Q: What is the target?

A: It is a bacterial metal-sensitive transcriptional repressor, or possibly one domain of it.

Q: Here are the starting sequences.

Target: MVAARKKIQNDPKIKEDLENRLKRIEGQIRGVSAMVTRDEYCDDILNQISSVQAALNGVSKLLFAHHLRTCVADKIRKNDESIFLELDSTLNKMVR

Binder, a 72-residue minibinder: SREADRREQRAELRDFRRRLEEILAEPRRQARESPFLGRAAKRQISRQIDDLIDLAVDTVEEAMDRQLRRAA

Predicted complex (target, then binder):
Amino acid sequence: MVAARKKIQNDPKIKEDLENRLKRIEGQIRGVSAMVTRDEYCDDILNQISSVQAALNGVSKLLFAHHLRTCVADKIRKNDESIFLELDSTLNKMVR
Amino acid sequence: SREADRREQRAELRDFRRRLEEILAEPRRQARESPFLGRAAKRQISRQIDDLIDLAVDTVEEAMDRQLRRAA
Repeated sequence: MVAARKKIQNDPKIKEDLENRLKRIEGQIRGVSAMVTRDEYCDDILNQISSVQAALNGVSKLLFAHHLRTCVADKIRKNDESIFLELDSTLNKMVR
Repeated sequence: SREADRREQRAELRDFRRRLEEILAEPRRQARESPFLGRAAKRQISRQIDDLIDLAVDTVEEAMDRQLRRAA
């Protein structure tokens, strides 16, 4: 049984934060592309890619925390075991 | 009573943490046993898993605290 899915619009502050973070990440990716075009050292390009990965991790954690706040606490109080099937799926997406 | 609510909440949070540790046991083992990851990468993945569990438990605790205040 699939748990109901939530849209981000329930919290405008988190939506704005996510949009700002993603806008910065777009700039970082354009920066990486420029480094490749300029034939910069591979180590320097890899370091910048690592920074982009960390920033995307931050976005994932923010979304994960939002999901927990809006859905999971209610289900735990109601002893709804389906939440752990949902968390299994979500957590595996976040850990590679 | 307030004390009983707090005891139940602590038990719920302990069980929640345990279940998350169970869910993440397989990916933690896969990273630990990977022939493709260096030692630093293995430690980083283990740390990321720990951080996710802590984030989840703390976030749920905060949500439960808010619900108790509204129900009071």

Where do they meet?

A: The site is mostly helical and runs from Lys61 to Arg96 of the target, with nonpolar residues such as Leu68, Ile76, Phe84 and Leu91 among charged ones such as Arg77 and Glu81. The binder's first and second helices lie against it. All structures and outcomes here come from computation, with no laboratory measurement behind them.

Q: What does Met64Phe do to the starting binder?

A: It is predicted to be beneficial, and this becomes the best design so far. Methionine, on the second helix, touches target Ile76 and Arg77 and makes a backbone hydrogen bond to Arg77. Phenylalanine loses that bond but keeps both neighbours and adds Ala73, so a broad, rigid ring probably covers this patch better. Binder Glu12 also gains a salt bridge with target Arg77.

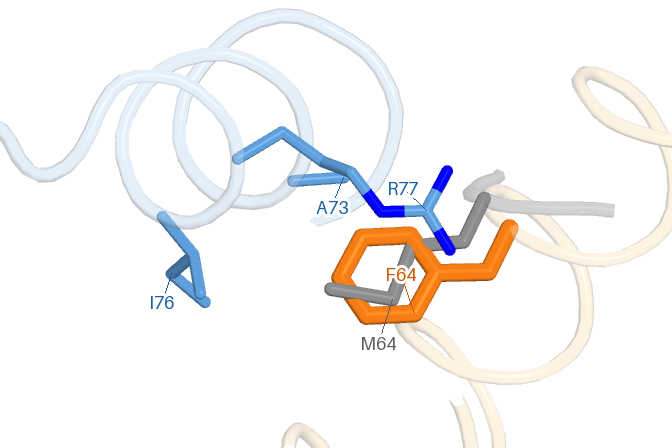
Met64Phe beside target Ala73, Ile76 and Arg77, with the old side chain gray, the new one orange and target residues blue. In every panel, a dashed line is a polar contact in that particular model; only those that persist from model to model count as bonds in the text.

Q: With that carried forward, what about Phe64Tyr in the binder?

A: The modelled interaction gets weaker, so phenylalanine stays. Tyrosine still meets target Ala73 and Arg77 but loses Ile76, and several first-helix contacts disappear. The added hydroxyl may shift the ring off its nonpolar seat.

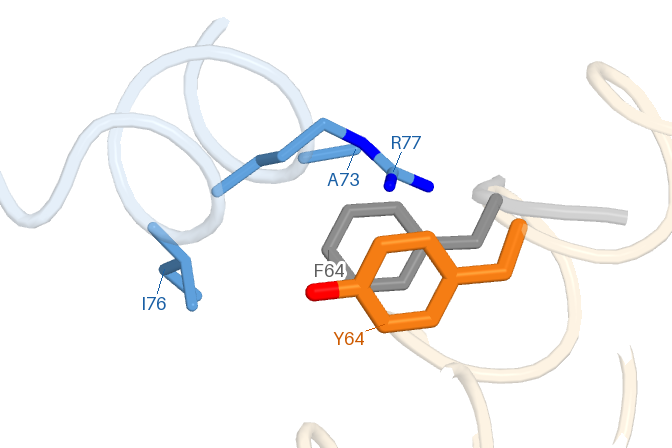
Binder Phe64Tyr with target Ala73, Ile76 and Arg77.

Q: How does Val60Phe fare?

A: It underperforms the best design so far in silico. Valine, on the second helix, nestles among target Leu68, Ala73 and Ile76, whereas phenylalanine reaches only Val72. Binder Phe16 also loses target Val72 and Ile76, suggesting that the larger ring crowds its neighbour.

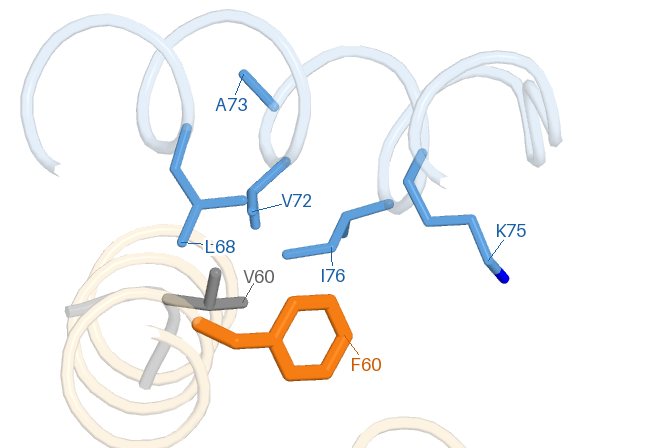
Val60Phe with target Leu68, Val72, Ala73, Lys75 and Ile76.

Q: And Val60Asp?

A: This is predicted to be strongly deleterious, and no reliable complex emerges. Aspartate is close to valine in size, but burying its charge among those nonpolar target residues is probably costly.

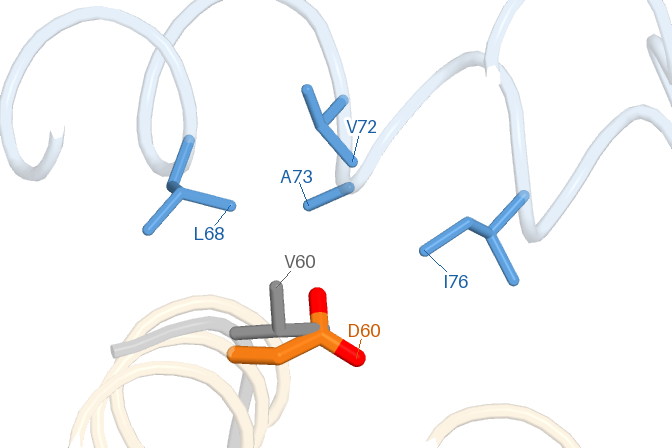
Val60Asp laid onto the earlier design's pose, with target Leu68, Val72, Ala73 and Ile76.

Q: What happens with Phe16Tyr and Phe64Ile together?

A: The modelled interaction gets much weaker, and the binder's placement becomes uncertain. Phe16, on the first helix, normally contacts target Val72, Ile76, Phe84 and Leu87. A hydroxyl may be unwelcome there, and isoleucine may cover less than the ring at binder position 64, but the two effects cannot be separated.

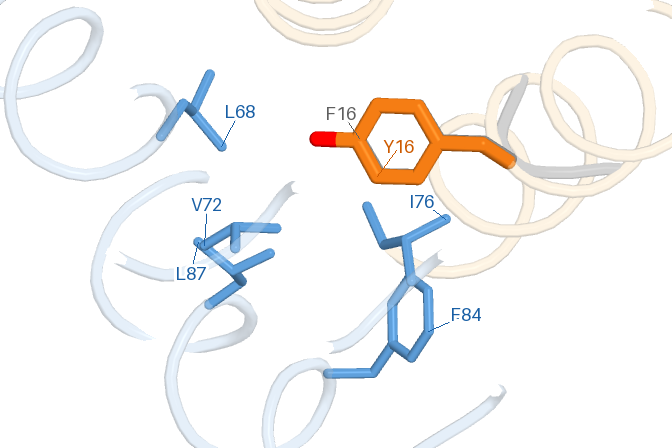
Phe16Tyr with target Leu68, Val72, Ile76, Phe84 and Leu87.

Q: What about Ala56Leu?

A: It is predicted to be very harmful, leaving no dependable binding arrangement. Alanine, on the second helix, sits against the target's Phe64 and Leu68. Leucine is also nonpolar, so a lack of room is the likely problem.

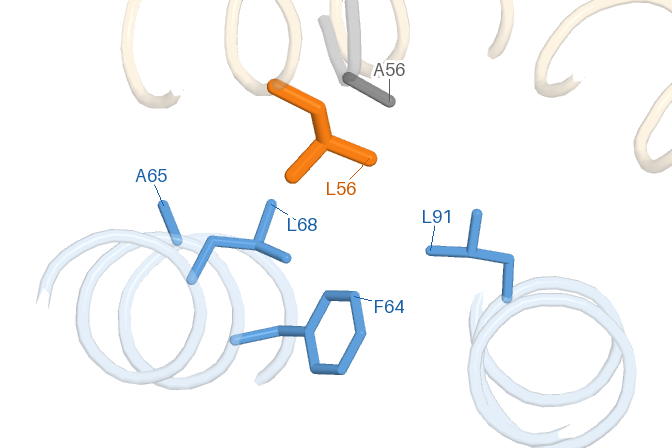
Ala56Leu with target Phe64, Ala65, Leu68 and Leu91.

Q: What does Leu52Ile do?

A: The design underperforms in silico. Both isomers touch target Met94 from the second helix, so the direct contact explains little. Binder Val60 loses target Leu68 and Ala73, hinting that branching nearer the backbone shifts the helix.

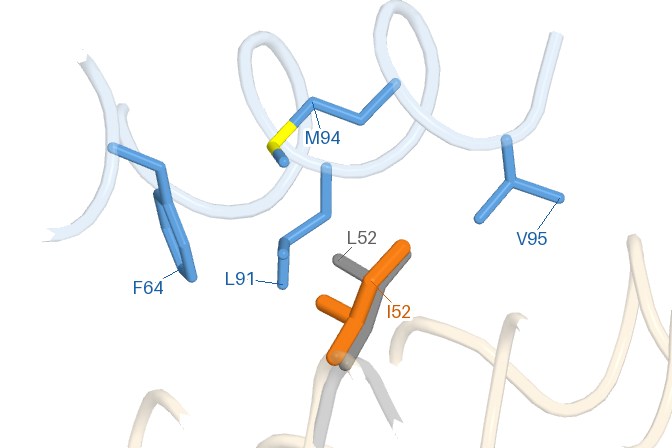
Leu52Ile with target Phe64, Leu91, Met94 and Val95.

Q: And Thr59Leu, further along that helix?

A: The substitution is predicted to be deleterious. Threonine touches target Ala65, Leu68 and Arg69, while leucine keeps only the first two, and binder Ile23 and Ala56 lose contacts as well. A compact, partly polar residue may suit this spot beside an arginine better.

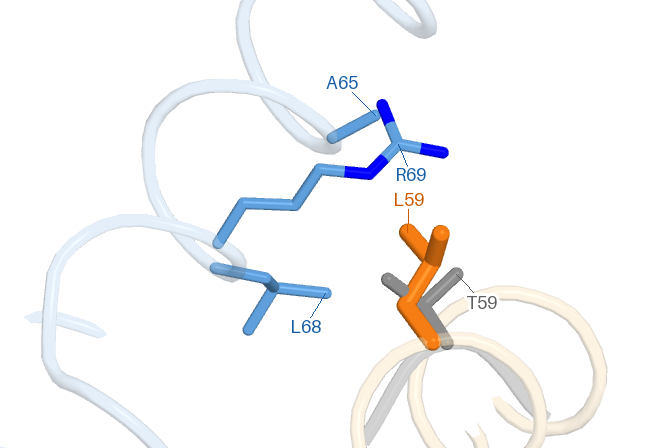
Thr59Leu with target Ala65, Leu68 and Arg69.

Q: How do Arg19Lys and Leu20Met fare as a pair?

A: The modelled interaction weakens. On the first helix, lysine still touches target Phe84 but trades arginine's salt bridge with Glu81 for a hydrogen bond to Asn79. Leu20 only grazes target Leu87 and Leu91, whereas methionine rests against Phe84 and Leu87. Losing the salt bridge may outweigh that packing, though neither change is isolated.

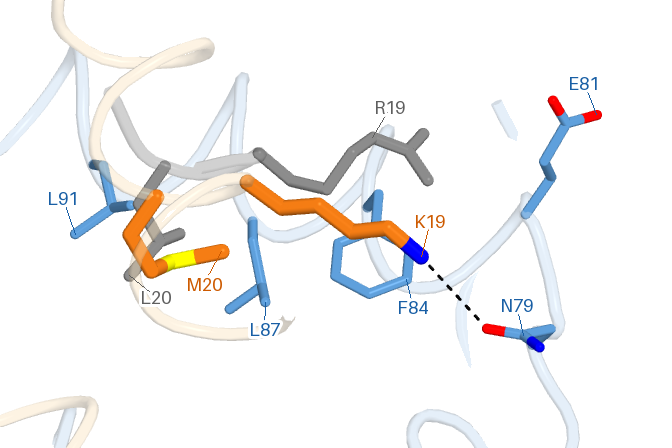
Arg19Lys and Leu20Met with target Asn79, Glu81, Phe84, Leu87 and Leu91.

Q: What about Ala56Arg with Phe64Trp?

A: The pair is predicted to be severely harmful, and the complex has no trustworthy structure. Arginine brings length and charge to alanine's close contact with the target's Phe64 and Leu68, which could be enough to explain it. Tryptophan's own effect remains unknown.

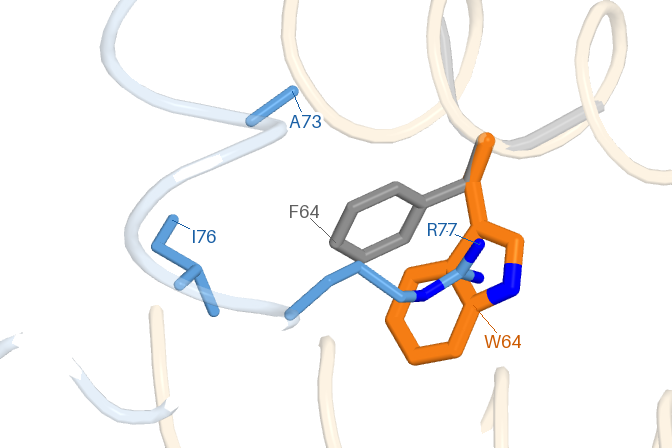
Binder Phe64Trp laid onto the earlier design's pose, with target Ala73, Ile76 and Arg77.

Q: What does Ile23Tyr do?

A: This design underperforms by a wide margin in silico, with no convincing position on the target. Isoleucine, on the first helix, fits against target Leu87, Asp88 and Leu91. A long ring with a polar tip probably cannot use the same space.

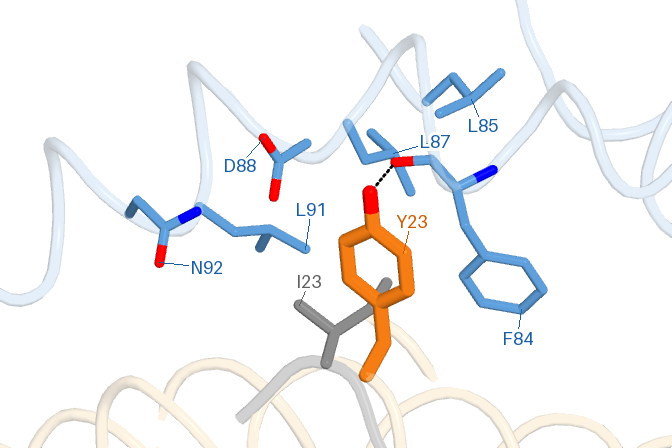
Ile23Tyr with target Phe84, Leu85, Leu87, Asp88, Leu91 and Asn92.

Q: And Leu24Phe, next door?

A: It is predicted to be harmful. Phenylalanine keeps leucine's contact with target Leu91 and adds Val95, but binder Ile23 loses target Leu91, and binder Val60 loses target Leu68. The ring may gain its contact at the expense of the surrounding fit.

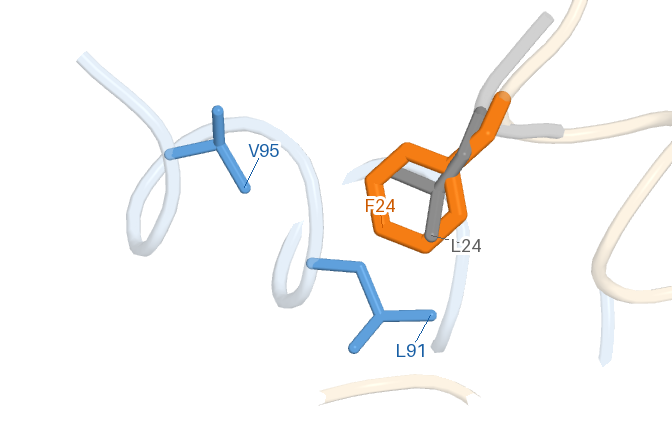
Leu24Phe with target Leu91 and Val95.

Q: What comes of Ala63Trp with Phe64Gln?

A: The modelled interaction is weaker. Alanine, on the second helix, only brushes target Arg69 and Ala73, and tryptophan settles against Ala73. Glutamine, however, makes no consistent contact where phenylalanine covers target Ala73, Ile76 and Arg77. That loss is a plausible cause, although tryptophan may contribute.

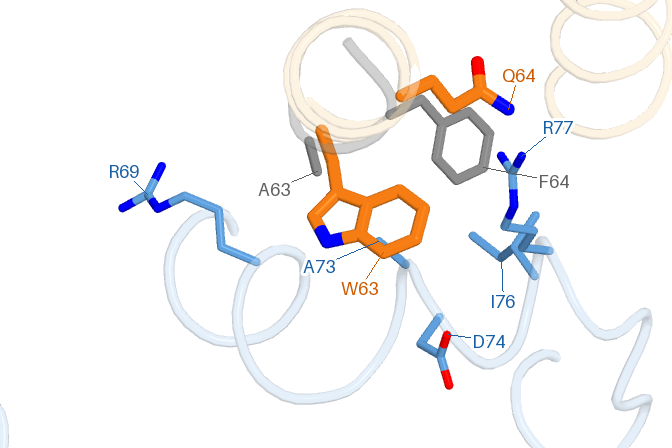
Binder Ala63Trp and Phe64Gln with target Arg69, Ala73, Asp74, Ile76 and Arg77.

Q: How about Ala56Pro with Val60Ile?

A: Together they are predicted to be highly deleterious, and how the chains meet is left unresolved. Both positions normally touch target Leu68. Proline tends to disrupt a helix, and isoleucine adds bulk to valine's niche, but neither can be blamed alone.

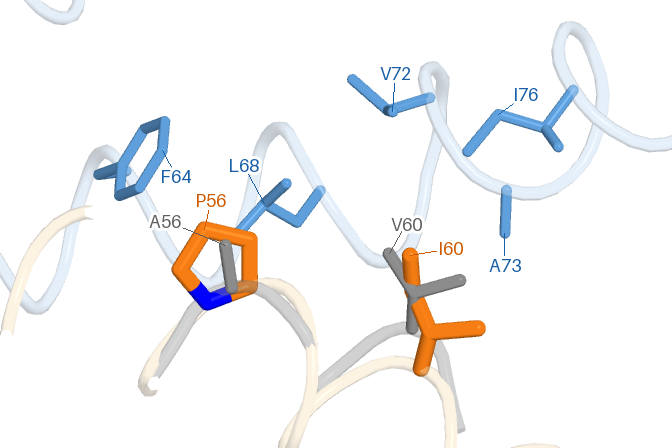
Val60Ile and Ala56Pro laid onto the earlier design's pose, with target Phe64, Leu68, Val72, Ala73 and Ile76.

Q: What does Phe16Ile do?

A: The modelled interaction weakens sharply, with no credible arrangement of the complex. Isoleucine is nonpolar too, but probably lacks the ring's reach across target Val72, Ile76, Phe84 and Leu87.

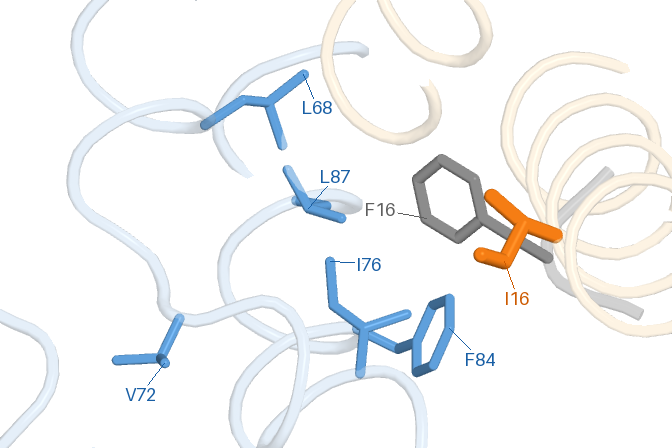
Phe16Ile with target Leu68, Val72, Ile76, Phe84 and Leu87.

Q: What about Glu12Gln?

A: It outperforms the Met64Phe design in silico and is carried forward. Glutamate, on the first helix, forms a salt bridge with target Arg77. Glutamine instead hydrogen-bonds to the backbone of target Ile76 and Arg77, and to Asn79 in the adjoining loop. Its amide can donate hydrogen bonds as well as accept them, which probably suits this helix end better than a carboxylate.

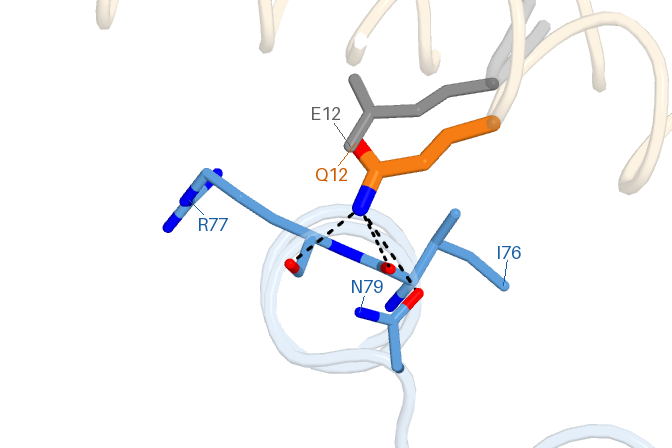
Glu12Gln with target Ile76, Arg77 and Asn79.

Q: How do Ile45Arg and Leu55Phe fare on that background?

A: They are predicted to be helpful, and both join the best design so far. On the second helix, Ile45 has no lasting contact, while arginine hydrogen-bonds to the backbone of target Val95. Leu55 touches only target Lys61, whereas phenylalanine spreads across the target's Lys61, Phe64, Ala65 and Leu68. Binder Leu24 and Pro27 also gain target Val95, though some other contacts fade. Either the new hydrogen bond or the wider packing could account for the gain.

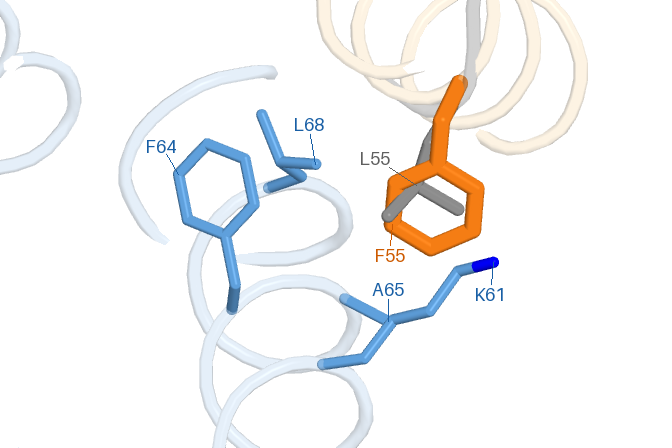
Leu55Phe with target Lys61, Phe64, Ala65 and Leu68.

Q: And Ala56Tyr?

A: It falls far short of the best design so far in silico. Alanine now touches only target Leu68. Tyrosine contacts the target's Lys61, Phe64, Ala65, Leu68 and Leu91 and hydrogen-bonds to the Lys61 backbone. Yet binder Gln12 loses its bonds to target Ile76 and Asn79, suggesting that the bulk displaces the binder. That fits leucine's result here: this position seems to need a small residue.

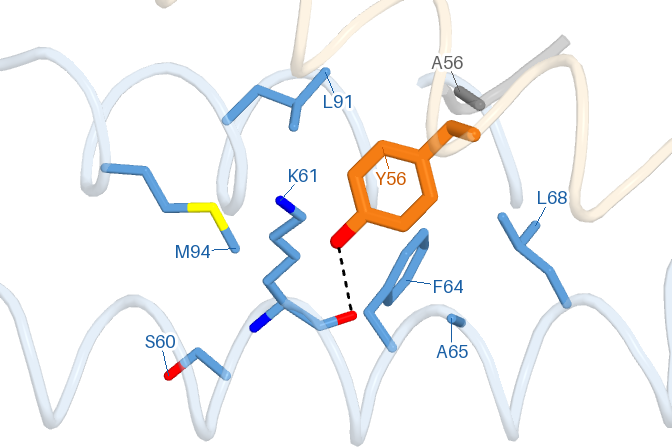
Ala56Tyr with target Ser60, Lys61, Phe64, Ala65, Leu68, Leu91 and Met94.

Q: Which design is best overall?

A: The one carrying Glu12Gln, Ile45Arg, Leu55Phe and Met64Phe. It far outperforms the starting binder in silico, and its interface is predicted with confidence.

Its sequence is: SREADRREQRAQLRDFRRRLEEILAEPRRQARESPFLGRAAKRQRSRQIDDLIDFAVDTVEEAFDRQLRRAA

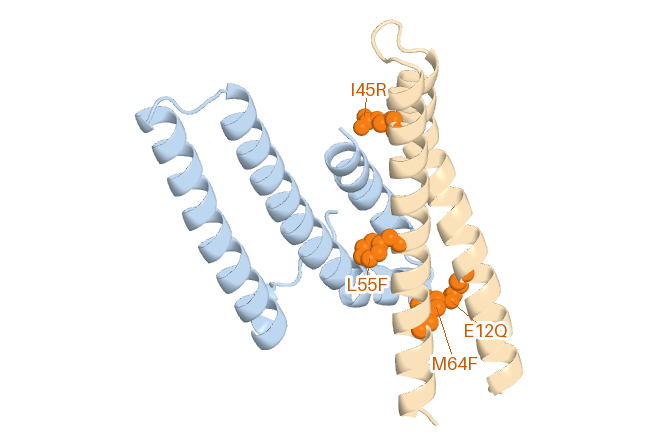
The whole final complex, with the target pale blue, the binder pale orange and side chains that differ from the start as orange spheres.

Q: What does this target want from a binder?

A: The predictions favor closely fitted nonpolar side chains on both binder helices. On the first, Phe16 covers target Val72, Ile76 and Phe84, while Ile23 and Leu24 meet target Leu91. On the second, they favor leucine at 52, small alanine at 56, compact threonine at 59 and valine at 60, the last three gathered around target Leu68. Phenylalanine is preferred at binder position 64, against target Ala73, Ile76 and Arg77.

Around that core, they favor an amide at binder position 12 for the target's backbone and Asn79, and probably arginine at 19 for target Glu81. Binder Arg45 and Phe55 are supported only as a pair.

They disfavor extra bulk at binder positions 23, 24, 56, 59 and 60, a negative charge at 60, and swapping the ring at 16 for isoleucine or the one at 64 for tyrosine. More contacts at one position are no gain in these models if the rest of the interface shifts to make room.